Designing a minibinder against a MarR family regulator

A phenylalanine near the N-terminus of the target, a MarR family transcriptional regulator from Sediminispirochaeta, offers an aromatic face to the first helix of a 92-residue minibinder. Every structure and binding outcome here comes from prediction, and none has been measured.

Target sequence: MNKELLLFTFLSVAKELHKQAFGLVEEIGVHHGQPRLVNLLREKDGRSLSEIAGLLHSETATISKMVKRMEHAGYLVRRSDPNDNRVTRIFLSASGRALGDKIDELHQKMNDLLCAPLSNEEERTLHTILKKIQAAIQENEKQS

Starting binder: SGDKELNDYDRKVFDSIATRELLSNYLAFKKVHDKLDKVKTVSEAIDVLDKTIKEVEEDEDDEDEDEKKEMLKTYRKLKKKLKKYRKKLKKQ

Backbone model:
Amino acid sequence: MNKELLLFTFLSVAKELHKQAFGLVEEIGVHHGQPRLVNLLREKDGRSLSEIAGLLHSETATISKMVKRMEHAGYLVRRSDPNDNRVTRIFLSASGRALGDKIDELHQKMNDLLCAPLSNEEERTLHTILKKIQAAIQENEKQS
Amino acid sequence: SGDKELNDYDRKVFDSIATRELLSNYLAFKKVHDKLDKVKTVSEAIDVLDKTIKEVEEDEDDEDEDEKKEMLKTYRKLKKKLKKYRKKLKKQ
């Protein structure tokens, strides 16, 4: 077997996992950015629009549109802050929490596909290696 | 045509370029991945992107202009990188 660059293998795996997700993403009806927003609100409900925009590194206007769409779909509700009516706080509805559960199921299915051929030791080793690589890449970005 | 078919190695390089740009945008990737898997030359891939950009721009039924904008940004950035890659292949 000819030596293959690890880069190409890594990206090929990422591509195939992505393709496996297409059907489930479409079935759930998840739009770009919604999984991250749902996860932020599951971690801490009642975040402000500006707080969400900061955490997602997105324009407040973009987050506001996403929130309006999700509110129309019934996934979240908006409330004024009781101590400052200029601040809008965002809360997940029961449907929004159920959407989060579906997103978790999608991620678990993708993880099962990735890890199915691996022993527990191989999985732990791979995770450690990937974290080492991630840290090195992030350090280089800070120094550029 | 002026492009030669991608050999196995150049196909992997092409796939890596496309994957890196498309991974962050599920809708962009989903819309174009099957067509890009079938192309035999970089010029064909650029043609696929040109057609896809036009299709997205002309879709009046798209309810989320921010999603449309991000898809177009992704495709245009990938097209630019593929034109650079095509130029590199011609010099070989």

Mutations are always in the binder. Each mutant is built on and compared with the reference, the best design so far, which is initially the starting binder.

1. What does Asp64Ile do in the loop before helix 4? Result: predicted binding is about the same, and the reference stays. Asp64 forms a salt bridge with target Arg69, whereas isoleucine finds no lasting partner. Binder Glu67 also loses its contacts with target His31. These interactions appear dispensable at this stage.

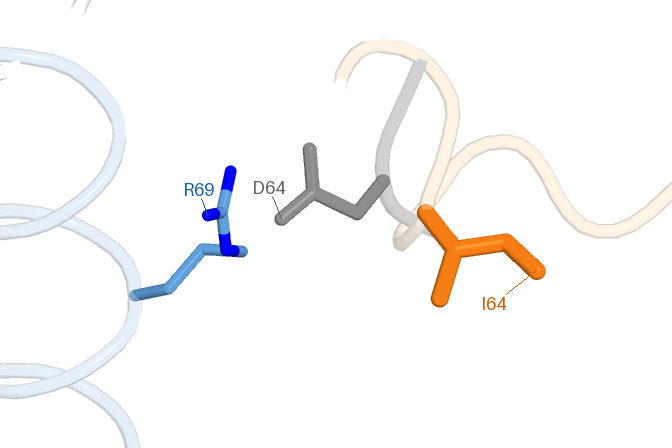
Asp64Ile beside target Arg69, with the old side chain in gray, the new one in orange and target residues in blue. Each close-up shows one of several predicted models, with close polar atoms joined by dashes; the discussion ignores those that don't recur across predictions.

2. How does Leu23Ala in helix 1 fare? Result: it scores below the reference and is dropped. Leu23 rests against target His18, and the mutant cannot be placed on the target with confidence. Alanine is probably too short to maintain that packing.

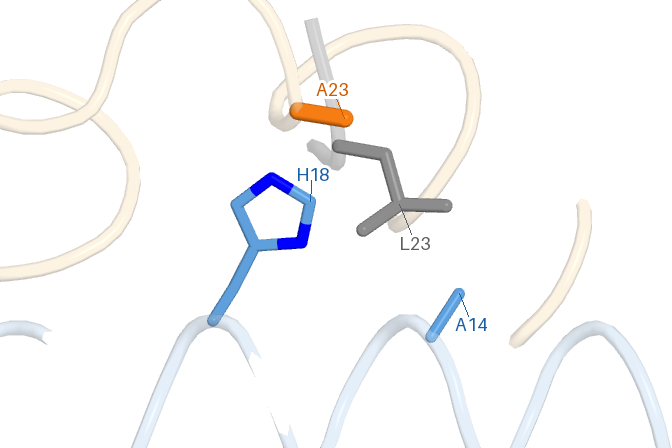
Leu23Ala with target Ala14 and His18.

3. What follows from Thr19Phe, also in helix 1? Result: predicted binding is weaker, so threonine stays. Thr19 packs against target Leu11, while the mutant has no reliable binding pose. A nonpolar neighbor might seem to suit phenylalanine, but the ring may need more room than this position offers.

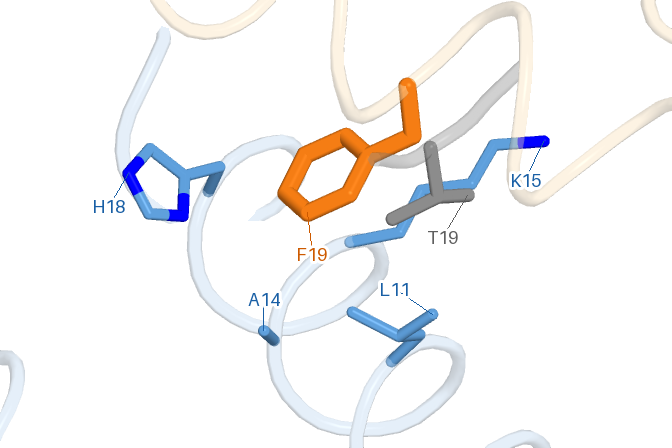
Thr19Phe with target Leu11, Ala14, Lys15 and His18.

4. What is the effect of Asn25Pro, in the loop between helices 1 and 2? Result: the predicted effect is negative, and the mutation is discarded. Asn25 only grazes target His32, so lost contact hardly explains why the mutant's placement becomes uncertain. Proline restricts the backbone and may distort the turn between the helices.

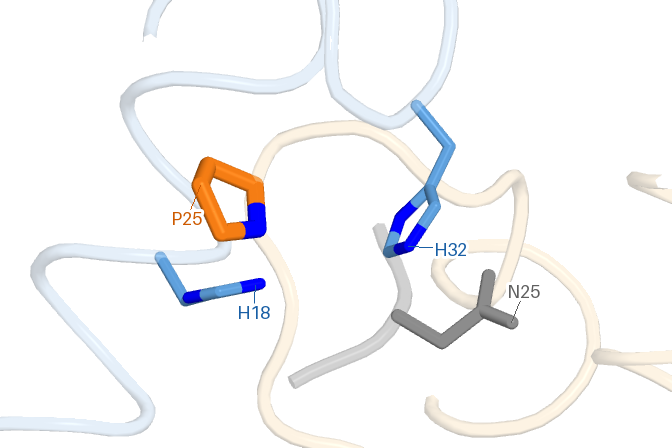
Asn25Pro, overlaid on the reference pose, with target His18 and His32.

5. How does Asp37Asn/Glu67Lys, in helices 2 and 4, compare? Result: it scores far below the reference, and neither mutation is kept. Asp37 forms salt bridges with target Lys15 and Lys19, while Glu67 hydrogen-bonds to target His31 and the backbone of His32. The mutant yields no dependable pose. Removing one negative charge and reversing another plausibly suits this basic surface poorly, but the two effects cannot be separated.

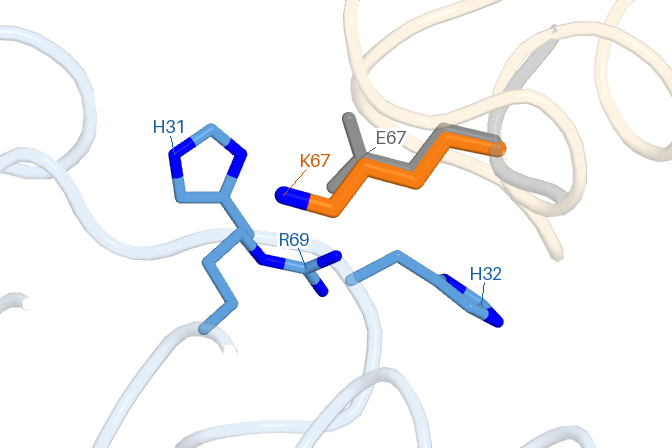
Glu67Lys, overlaid on the reference pose, with target His31, His32 and Arg69.

6. What happens with Val13Ile/Phe29Ala, in helices 1 and 2? Result: predicted binding weakens, and both are set aside. Val13 touches target Phe8, and Phe29 lies against target Lys15, His18 and Phe22. How the mutant would sit is unclear. Losing the ring is the larger chemical change, though the bulkier isoleucine could also contribute.

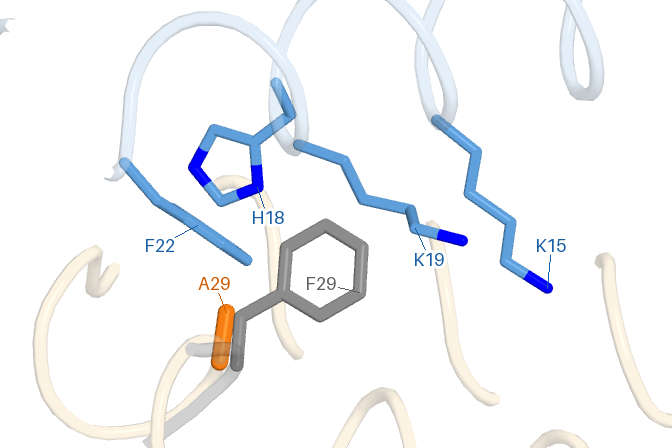
Phe29Ala with target Lys15, His18, Lys19 and Phe22.

7. What does Asp66Gln do in helix 4? Result: the mutant scores level with the reference, which is retained. Aspartate's salt bridge to target Lys65 gives way to glutamine packing against target Thr62. This position does not seem to need a negative charge.

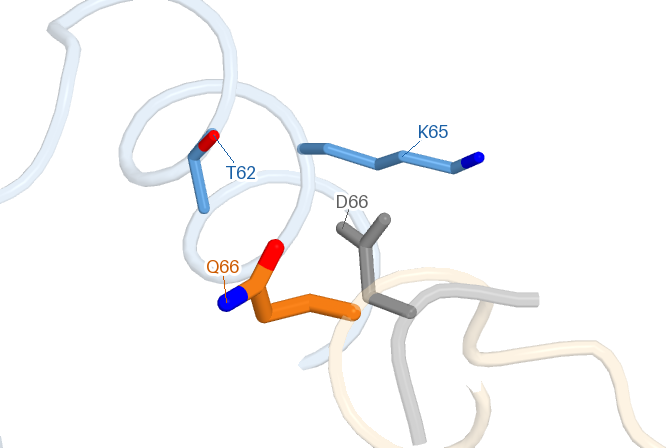
Asp66Gln with target Thr62 and Lys65.

8. What comes of Leu27Arg/Asp66Phe, in helices 2 and 4? Result: predicted binding is stronger, and this mutant becomes the reference. Leu27 has no consistent target contact, and arginine only brushes target His31. Phe66 trades the Lys65 salt bridge for packing against target Gly33, Ser58, Thr62, Ile63 and Met66. Binder Asn25 also settles against target His32, and binder Asp64 hydrogen-bonds to His31. Covering a partly nonpolar patch with a ring is a plausible explanation, but the gain belongs to the pair.

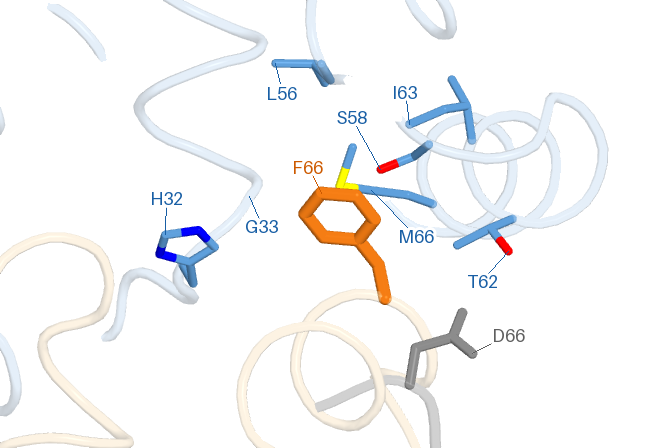
Asp66Phe with target His32, Gly33, Leu56, Ser58, Thr62, Ile63 and Met66.

9. How does Phe29Glu/Lys69Glu, in helices 2 and 4, fare? Result: the predicted effect is strongly negative, and the reference stands. Phe29 packs against target Lys15, His18 and Phe22, and binder Lys69 hydrogen-bonds to target Thr62. No convincing pose emerges for the mutant. Glutamate can replace neither an aromatic face nor lysine's hydrogen-bond donor, so either mutation could be responsible.

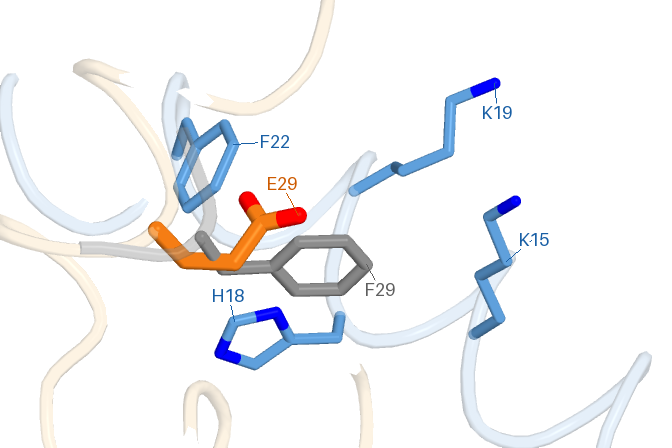
Phe29Glu with target Lys15, His18, Lys19 and Phe22.

10. What about Asp64Tyr, in the loop before helix 4? Result: it scores above the reference and replaces it. Asp64 by now packs against target His31 and hydrogen-bonds to it. Tyrosine keeps the packing and reaches target Arg69, lying against it and forming a hydrogen bond. Binder Glu63 gains a salt bridge to Arg69, and binder Arg27 a hydrogen bond to the backbone of target Val30. A flat ring with a polar tip may offer these neighbors something isoleucine did not, although isoleucine was tried in an earlier design.

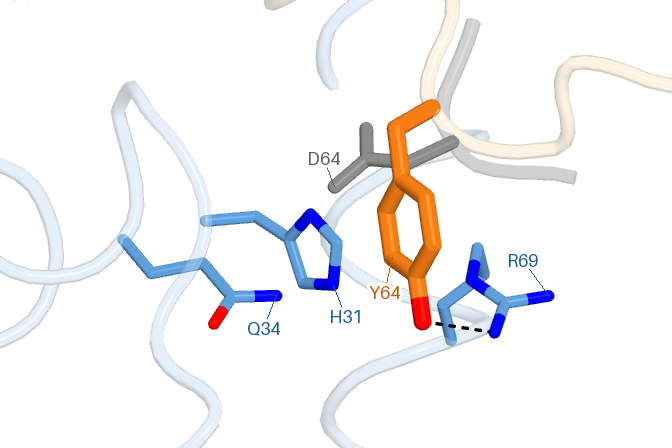
Asp64Tyr with target His31, Gln34 and Arg69.

11. What does Glu70Tyr do in helix 4? Result: predicted binding is weaker, so glutamate remains. Both side chains pack against target His32. Binder Glu63 gains a backbone hydrogen bond to target Arg69, but binder Tyr64 loses its hold on that arginine and binder Asn25 leaves His32. The ring seems to unsettle nearby contacts without finding a new partner.

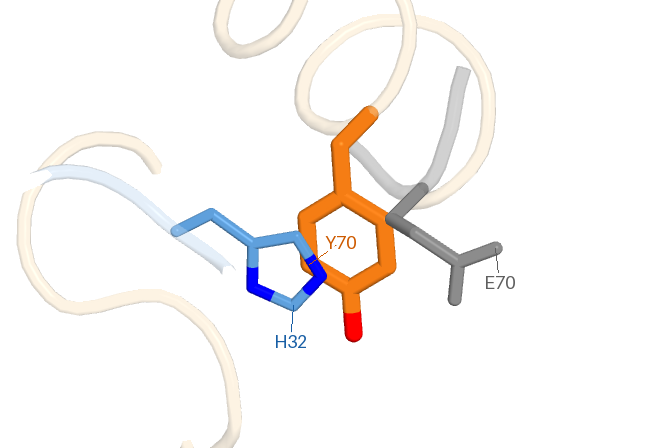
Glu70Tyr with target His32.

12. How does Leu23Tyr/Asn25Tyr, in helix 1 and the following loop, compare? Result: it scores well below the reference and is discarded. Leu23 fits against target Ala14 and His18, and Asn25 against target His32. The mutant's position on the target is unresolved. Either tyrosine may be too bulky for its place.

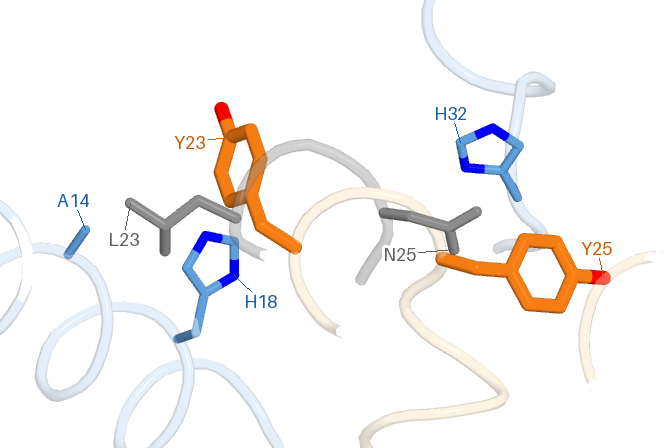
Leu23Tyr/Asn25Tyr with target Ala14, His18 and His32.

13. What follows from Glu67Leu in helix 4? Result: predicted binding is much weaker, and glutamate is retained. Glu67 packs against target His31 and His32, hydrogen-bonding to the former and to the backbone of the latter. Leucine cannot make such bonds, and the mutant has no trustworthy pose. A need for an acidic hydrogen-bond acceptor here would also fit the earlier mutant containing Glu67Lys.

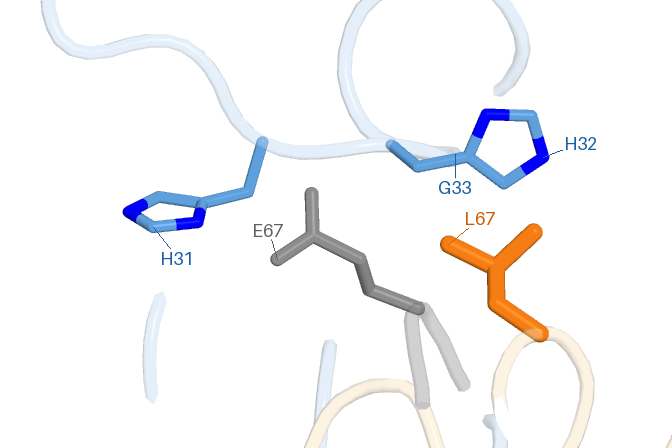
Glu67Leu, overlaid on the reference pose, with target His31, His32 and Gly33.

14. What is the effect of Phe29Tyr/Glu65Lys, in helices 2 and 4? Result: the predicted effect is large and negative, so neither is carried forward. Phe29 sits against target Lys15, His18 and Phe22, while binder Glu65 forms a salt bridge with target Lys65. The mutant cannot be docked with any certainty. The added hydroxyl may crowd the packing, the new lysine may repel the target's, or both.

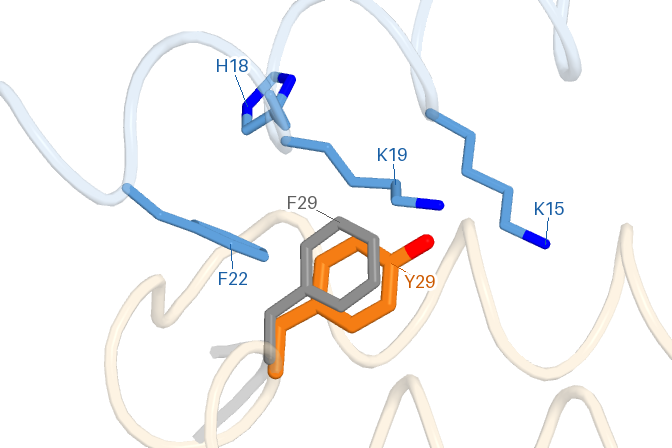
Phe29Tyr with target Lys15, His18, Lys19 and Phe22.

15. How does Phe66Met in helix 4 fare? Result: it scores below the reference, and phenylalanine stays. The ring covers target His32, Gly33, Ser58, Thr62 and Ile63, whereas methionine keeps only Thr62. Binder Arg27 gains a hydrogen bond to target His31, but the Asn25 contact with His32 disappears, as do the links from binder Lys30 and Lys69 to target Glu26 and Thr62, respectively. Since aspartate and glutamine performed alike here, a broad, rigid ring appears to matter more than simply being uncharged.

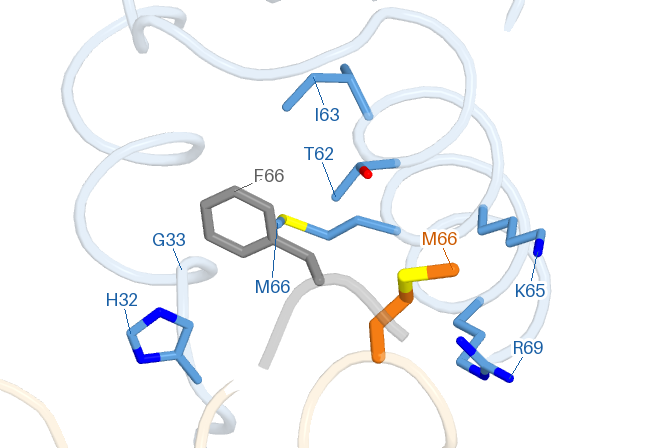
Phe66Met with target His32, Gly33, Thr62, Ile63, Lys65, Met66 and Arg69.

16. What does Arg20Ile do in helix 1? Result: predicted binding is much stronger, and the mutant becomes the reference. Both side chains pack against target Leu11, but isoleucine is a better chemical match for leucine and removes a positive charge facing a lysine-rich helix. Binder Thr19 gains packing on Leu11, and binder Phe29 on target Lys19. Meanwhile, binder Asn25 and Tyr26 lose contact with target His32 and Ala21, respectively, and binder Arg27 loses its Val30 hydrogen bond and approaches the like-charged target Arg69. These mixed changes do not fully explain the size of the gain.

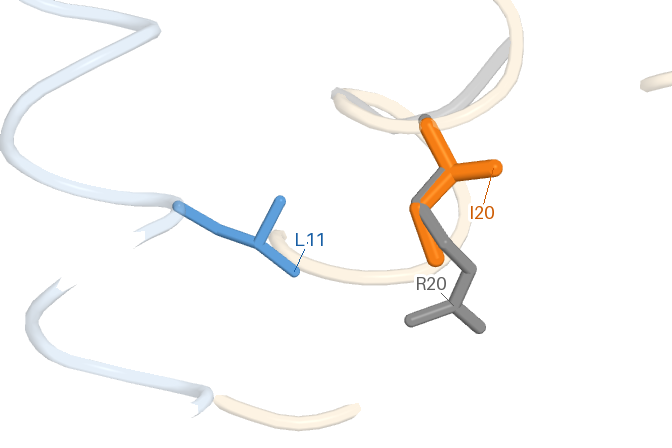
Arg20Ile with target Leu11.

The best design overall carries Arg20Ile/Leu27Arg/Asp64Tyr/Asp66Phe. It scores far above the starting binder, and its interface is predicted with confidence.

Final binder: SGDKELNDYDRKVFDSIATIELLSNYRAFKKVHDKLDKVKTVSEAIDVLDKTIKEVEEDEDDEYEFEKKEMLKTYRKLKKKLKKYRKKLKKQ

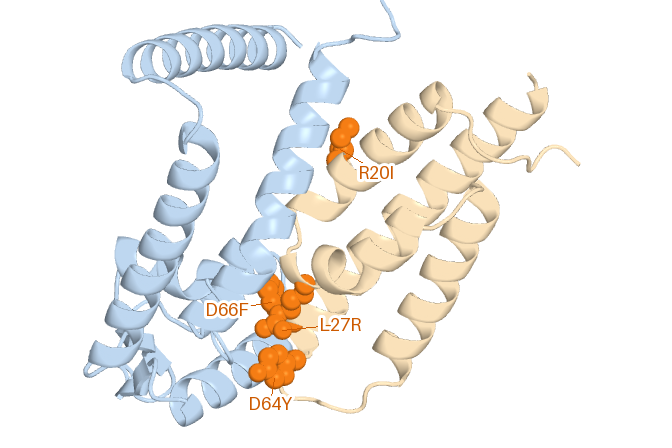
The final complex, with the target in pale blue, the binder in pale orange and side chains that differ from the start as orange spheres.

What does this target want from a binder? Along its N-terminal helix, the predictions favor closely fitted, mostly nonpolar side chains: binder Ile20 and the small Thr19 at target Leu11, Leu23 at Ala14 and His18, and Phe29 at His18, Lys19 and Phe22. Binder Tyr9, Lys12, Val13 and Ser16 surround target Phe8, and binder Asp37 pairs with target Lys15 and Lys19. Support for Phe29 and Asp37 comes from contacts and double mutants only, and Arg27 is never tested alone.

On the other part of the site, the predictions favor aromatic rings at binder positions 64 and 66, with tyrosine against target Arg69 and phenylalanine over the patch around target Ile63 and Met66. Polar residues border these rings. In the final model, binder Glu65, Glu67 and Glu70 pair with target Lys65, Arg69 and Arg36, respectively, and binder Lys69 hydrogen-bonds to target Thr62.

The predictions argue against shrinking binder Leu23 or Phe29, putting proline at 25, replacing the ring at 66 with a flexible chain, or giving up the acid at 67. Nor do they favor aromatic bulk everywhere: at binder positions 19 and 70, and at 23 and 25 together, it weakens predicted binding.